Target, the CRISPR-associated endoribonuclease Cas2 from the TACK group: MFSVFYLRTLVFYDLSDDKRRSRLRDHLRSYGLRRIQYSGFIGDINPHDRHLLAIEVRKFIREERESVYIVPLCNRCVRLCKIISAKPVSIVEESEVEVV

Starting binder, a nanobody (VHH) of 120 residues: QVQLQESGGGLVQPGGSLRLSCTASESNIRIYIMGWYRQISGKERELVARIYFRFNDTDYSDSVKGRFTITRDNTKNTVYLQMNSLKRGDTAVYYCNAQAFLSDDYLEIWGQGTQVTVSS

Predicted starting complex, target first:
């Protein structure tokens, strides 16, 4: 069940260390986000959790070229999203994202 | 500084049961994931079971599904691994693992390990 407090959120990262990448993935999954690409996650999180996540992911960044992007989407934007892939991509529960 | 206290290992016959417990020491720690890995002699450490604290969802290795159950005490930083229908292949050192934040930094914490031996 969705509430107006949750927004579909994309998280992308570029970390150079295999172990830190694995631990970041575990951390993102702990927020209910689901992996959709090598370095990309999606899921619905509320504003408090999105803020806390932004603070926490800084602890995984160690080098200048490393980054984490947290991109919330409004409901209209979610309905307009397209996923183009060789096989279906799904997200965590009750997604409004169209699968191409 | 943060330590995991493991208990519950031992010797058991095939088909028997054991319950492992693991408690993290307390002090500004926010645990996100806690669980168990094992090292079978001559092999690399492998995931057995883990639980995500936010939603209580779980992961199990295929080799233990239906036989092992991980649970947590929602009021403390404690997890339990109920191991039923034990087989000789489950003989290993079992390590508790926690992923957490302590004040200023991310931590991965390992227990000292507890021996589980399944033999007739």
């Amino acid at each position: 069940m969705f509430s107006v407090f949750y927004l579909r959120t994309l998280v992308f990262y570029d970390l150079s260390d295999d172990k830190r990448r694995s631990r970041l993935r575990d951390h993102l999954r702990s927020y209910g986000l689901r992996r959709i690409q090598y370095s990309g996650f999606i899921g619905d999180i509320n504003p408090h959790d999105r803020h806390l996540l932004a603070i926490e992911v800084r602890k995984f960044i160690r080098e200048e070229r490393e980054s984490v992007y947290i991109v919330p989407l409004c409901n209209r934007c979610v309905r307009l999203c397209k996923i183009i892939s060789a096989k279906p991509v799904s997200i965590v529960e009750e997604s409004e994202v169209e699968v191409v | 500084q943060v330590q995991l206290q493991e208990s519950g290992g031992g010797l058991v016959q095939p088909g028997g049961s054991l319950r492992l417990s693991c408690t993290a020491s307390e002090s500004n720690i926010r645990i996100y994931i806690m669980g168990w890995y094992r090292q079978i002699s001559g092999k690399e450490r492998e995931l057995v079971a883990r639980i995500y604290f936010r939603f209580n969802d779980t992961d199990y290795s295929d080799s233990v599904k239906g036989r092992f159950t991980i649970t947590r005490d929602n009021t403390k930083n404690t997890v339990y691994l109920q191991m039923n229908s034990l087989k000789r292949g489950d003989t290993a050192v079992y390590y508790c693992n926690a992923q957490a934040f302590l004040s200023d930094d991310y931590l991965e914490i390992w227990g000292q390990g507890t021996q589980v031996t399944v033999s007739s």

The site on Cas2 is mostly helical, comprising K19, R23, D26, H27, R29, S30, Y31, D49, L52, E56, K59 and F60, with G32 in a loop. Numbering runs sequentially along each chain and follows no antibody scheme. Every structure here is computed, and every binding outcome is inferred from those structures without measurement. Each candidate is compared with the working design, the best so far.

## Candidate 1

Problem: The binder's R54, in CDR2, lies against target Y31 and forms a salt bridge with D49, while D105 in CDR3 grazes target K59. What does R54F + D105S do?

Solution: Predicted binding is sharply reduced, and no reliable pose emerges. Phenylalanine cannot pair with D49, a plausible cause, though the two substitutions cannot be separated.

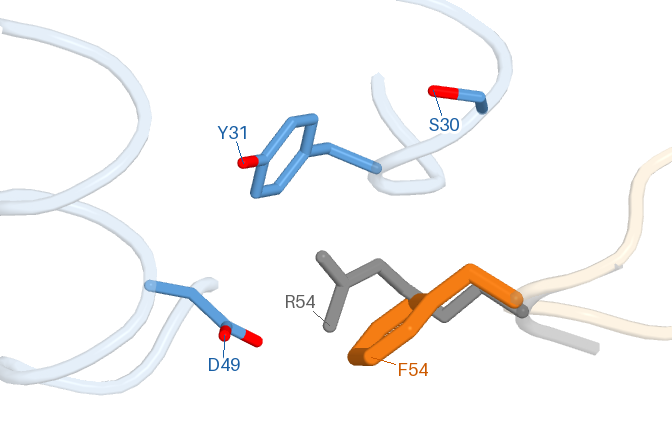
R54F laid onto the earlier pose near target S30, Y31 and D49, with the old side chain gray, the new one orange and target residues blue. Each close-up shows one of several predicted models, with close polar atoms joined by dashes; a bond that most other predictions lack is treated as absent in the text.

## Candidate 2

Problem: Binder D57 in CDR2 brushes target R29, and Y106 in CDR3 rests on target R23 and F60. How does D57F + Y106V fare?

Solution: It reduces predicted binding and leaves the pose uncertain. Valine may be too short to span R23 and F60, but D57F could also contribute.

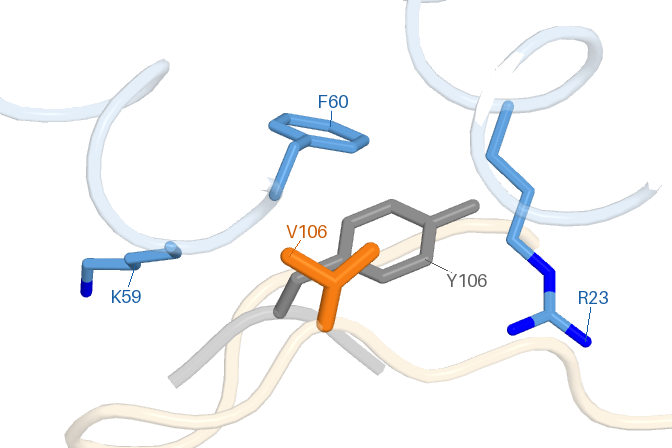
Y106V beside target R23, K59 and F60.

## Candidate 3

Problem: In CDR1, binder Y32 leans on target H27 and hydrogen-bonds to E56. What happens with the smaller polar side chain of Y32N?

Solution: Predicted binding is reduced, with no dependable placement. Asparagine can form hydrogen bonds, but probably lacks the reach and the ring to serve both partners.

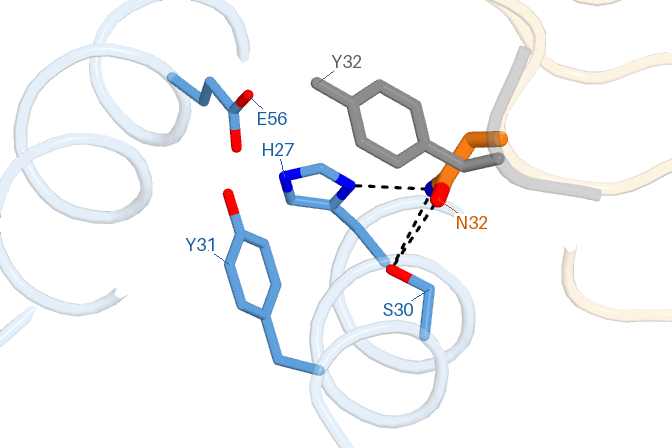
Y32N with target H27, S30, Y31 and E56.

## Candidate 4

Problem: Binder F55 in CDR2 covers target Y31 and G32. What follows from F55L, which is hydrophobic but not aromatic?

Solution: The result is reduced predicted binding and an unresolved pose. Leucine's shape may fit poorly here, though there are no contacts to confirm it.

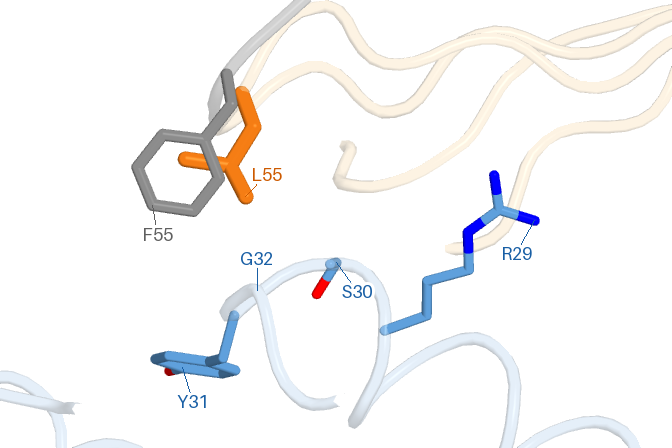
F55L near target R29, S30, Y31 and G32.

## Candidate 5

Problem: In CDR3, binder F101 nestles against target H27, E56 and K59, and D104 makes a backbone hydrogen bond to K59. What about F101M + D104P?

Solution: Predicted binding is reduced, and the complex cannot be modelled with confidence. Methionine gives up the flat ring, while proline restricts the backbone and lacks an amide hydrogen. Either could be responsible.

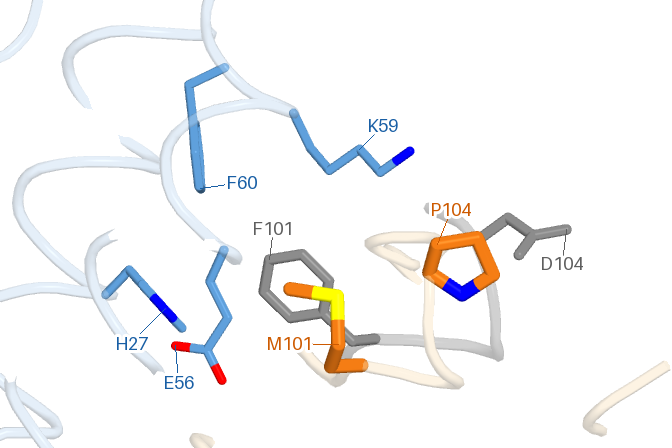
F101M + D104P with target H27, E56, K59 and F60.

## Candidate 6

Problem: Binder R30 in CDR1 forms a salt bridge with target E56. How does R30Y change things?

Solution: It greatly reduces predicted binding, leaving no trustworthy pose. Tyrosine is uncharged, so losing the attraction to E56 is the likely reason.

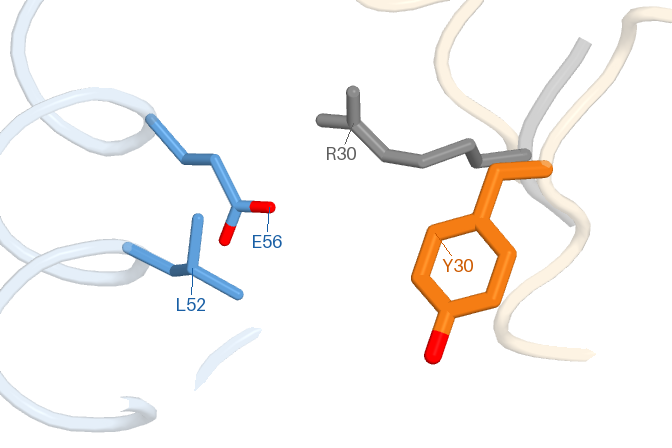
R30Y beside target L52 and E56.

## Candidate 7

Problem: Binder Y52 in CDR2 sits against target R29 and S30 and hydrogen-bonds to R29. Y52F removes only its hydroxyl. With what effect?

Solution: Predicted binding is greatly improved, and this becomes the working design. F52 keeps the packing without the hydrogen bond, and binder D57 gains a salt bridge with R29. The ring seems to be what matters, and removing the hydroxyl may let R29 settle more favorably.

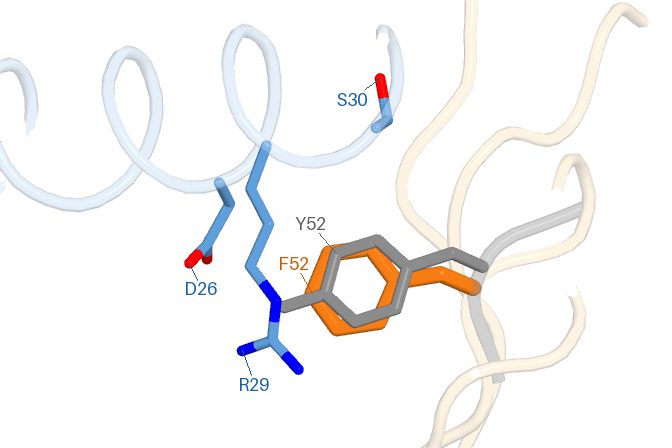
Y52F with target D26, R29 and S30.

## Candidate 8

Problem: Binder F55 still lies over target Y31 and G32. What does the positive charge of F55R bring?

Solution: Predicted binding is reduced. R55 retains G32 but loses Y31, and although binder R54 now meets target S30, the D57 bridge to R29 disappears. Another positive charge near R29 may be unwelcome.

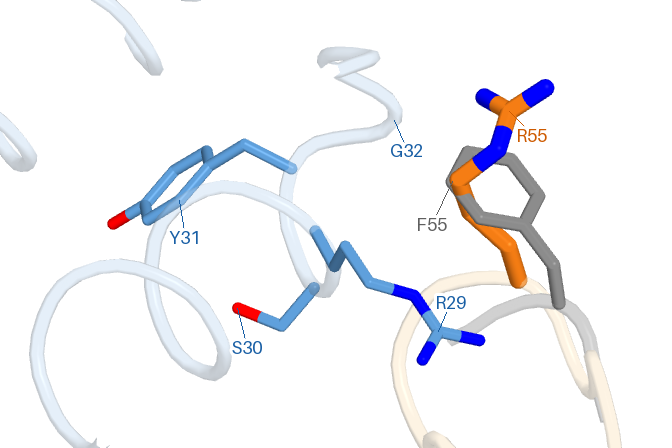
F55R near target R29, S30, Y31 and G32.

## Candidate 9

Problem: In the working design, CDR3 residue E108 forms salt bridges with target K19 and R23. Does shortening it through E108D matter?

Solution: Predicted binding is essentially unchanged, so E108 stays. D108 pairs with R23 but no longer with K19, suggesting that the K19 contact adds little.

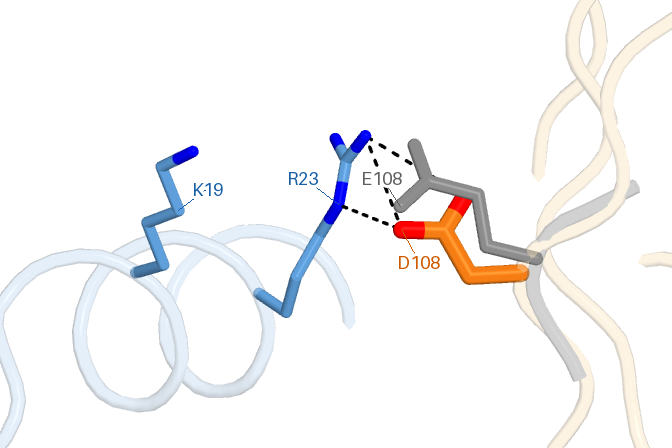
E108D beside target K19 and R23.

## Candidate 10

Problem: F55N puts a small amide where the binder's ring meets target Y31 and G32. What is the outcome?

Solution: This substitution reduces predicted binding. N55 only skims target R29, S30 and G32, while binder R54 gains contact with S30. A polar group probably compensates poorly for the lost hydrophobic surface.

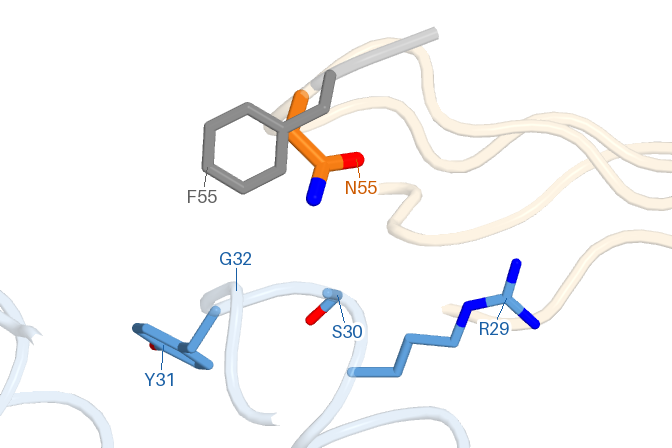
F55N with target R29, S30, Y31 and G32.

## Candidate 11

Problem: Binder F101 sits among target H27, E56 and K59. What does adding a hydroxyl through F101Y do?

Solution: Predicted binding is severely reduced, and no convincing pose is found. The space may be too tight for the hydroxyl, or may bury it without a partner.

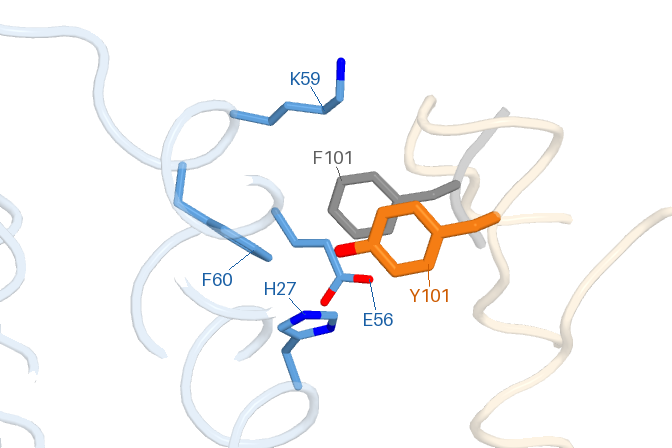
F101Y among target H27, E56, K59 and F60.

## Candidate 12

Problem: F55I replaces the binder's ring on target Y31 and G32 with a β-branched hydrophobic side chain. How does it compare?

Solution: Predicted binding is improved, and F55I joins the working design. I55 itself makes only glancing contact with target R29, S30 and G32, but new packing appears elsewhere: binder Y32 with target Y31, R54 with S30, and F101 with F60.

Isoleucine may let the whole nanobody seat more closely. Asparagine makes similar local contacts with the opposite outcome, so those contacts alone do not explain the gain. Leucine was tried with Y52 still present, which makes that comparison imperfect.

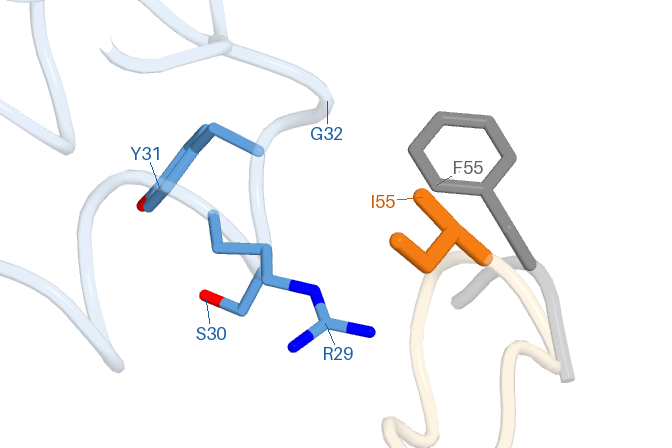
F55I near target R29, S30, Y31 and G32.

## Candidate 13

Problem: Binder D57 has a salt bridge with target R29, while E108 pairs with K19 and R23 and also lies along R23. What does D57Q + E108D yield?

Solution: It improves predicted binding, and both substitutions are carried forward. Q57 hardly meets R29, and D108 keeps just the R23 bridge, so the contacts do not explain the gain. E108D alone was neutral in an earlier design, which hints at D57Q or the combination without settling it.

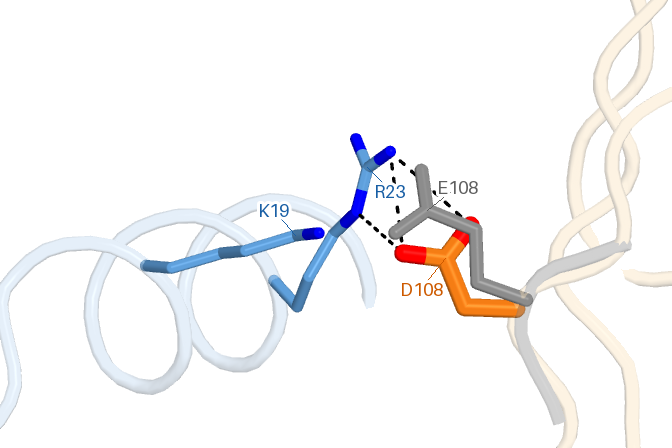
E108D with target K19 and R23.

## Candidate 14

Problem: Binder F52 now rests against target D26, R29 and S30. How does the polar F52Q fare among these polar neighbors?

Solution: Predicted binding is strongly reduced, and the placement becomes unreliable. Polar residues still offer carbon surfaces for packing, which a flat ring probably covers better than a flexible amide.

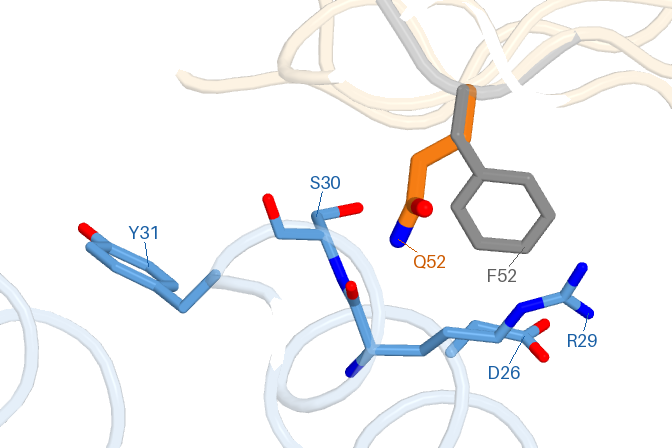
F52Q laid onto the earlier pose near target D26, R29, S30 and Y31.

## Candidate 15

Problem: Binder D59, at the end of CDR2, forms a salt bridge with target R29. What comes of reversing its charge with D59R?

Solution: The reversal reduces predicted binding. R59 sits close to R29, so repulsion likely replaces attraction, and a new contact between binder I55 and target G32 does not make up for it.

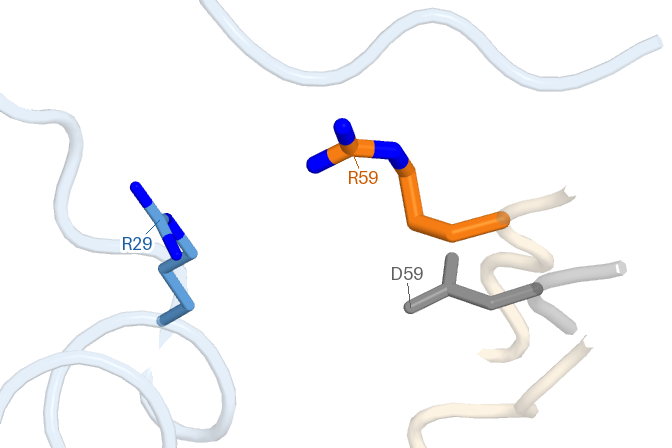
D59R beside target R29.

## Candidate 16

Problem: Binder F52 covers target D26, R29 and S30, and D108 pairs with target R23. What happens with F52T + D108Y?

Solution: Predicted binding is much reduced, with no credible pose. Losing the ring at 52 echoes F52Q, but the charge facing R23 goes too, so neither substitution can take all the blame.

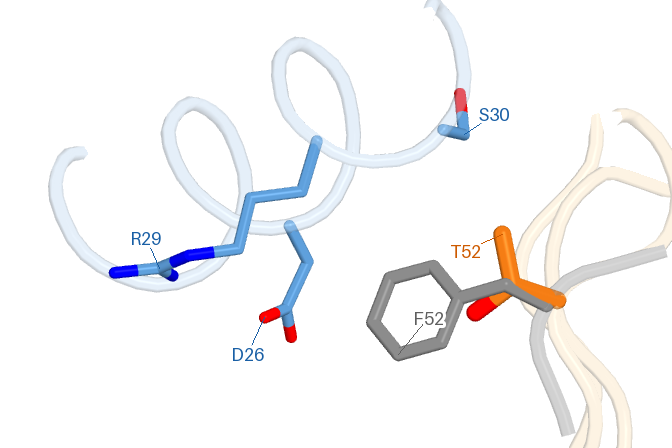
F52T with target D26, R29 and S30.

## Candidate 17

Problem: Binder Y32 now contacts target H27, S30 and Y31 and hydrogen-bonds to E56. Q99 in CDR3 lies against target R23 and hydrogen-bonds to D26. What does Y32L + Q99L do?

Solution: Predicted binding is markedly reduced. L32 only grazes H27 and S30, L99 keeps the R23 contact, and both hydrogen bonds vanish. Target K59 gains contact with binder Y106 but loses F101 and a salt bridge with D105. Leucine probably leaves the target's acids without partners, though each substitution's share is unknown.

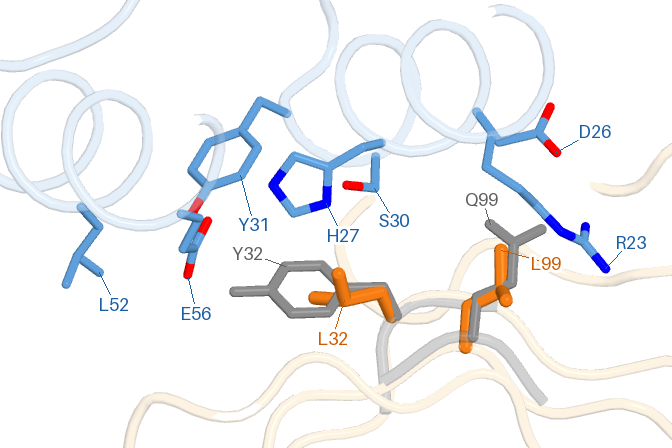
Y32L + Q99L with target R23, D26, H27, S30, Y31, L52 and E56.

## What the predictions favor

The best design overall is candidate 13, which carries Y52F + F55I + D57Q + E108D. Its modelled interface is confident, and its predicted binding is greatly improved over the start.

Final sequence: QVQLQESGGGLVQPGGSLRLSCTASESNIRIYIMGWYRQISGKERELVARIFFRINQTDYSDSVKGRFTITRDNTKNTVYLQMNSLKRGDTAVYYCNAQAFLSDDYLDIWGQGTQVTVSS

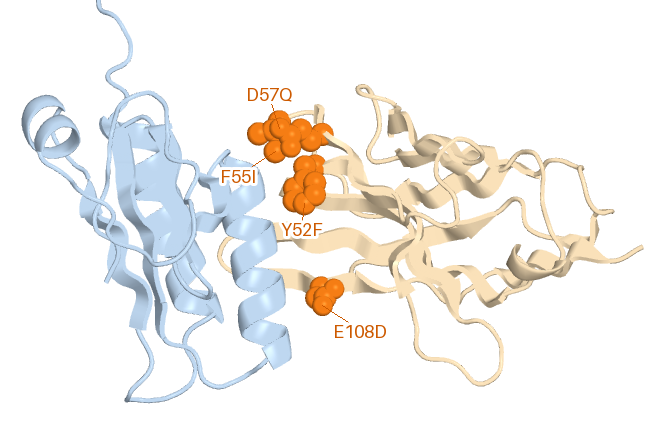
The whole final complex, with the target pale blue, the binder pale orange and side chains that differ from the start as orange spheres.

The predictions favor aromatic rings laid against the target's helices. Phenylalanine is preferred to tyrosine at binder 52, over target D26, R29 and S30, and at 101, against H27, E56 and K59. Tyrosine suits 32, where it also hydrogen-bonds to E56. At 55, isoleucine is the best residue tried.

Around these, they favor complementary charges: binder R30 facing target E56, D59 facing R29, and an acid at 108 facing R23. The final model also pairs binder R54 with target D49, R50 and Q99 with D26, and D105 with K59, and places Y106 against R23 and F60, though none of these was tested alone. The bridges from 57 to R29 and from 108 to K19 appear dispensable.

The predictions argue against hydroxyls on the rings at 52 and 101, loss of the ring at 32 or 52, loss of the charge at 30, polar side chains at 55, and added positive charge beside target R29.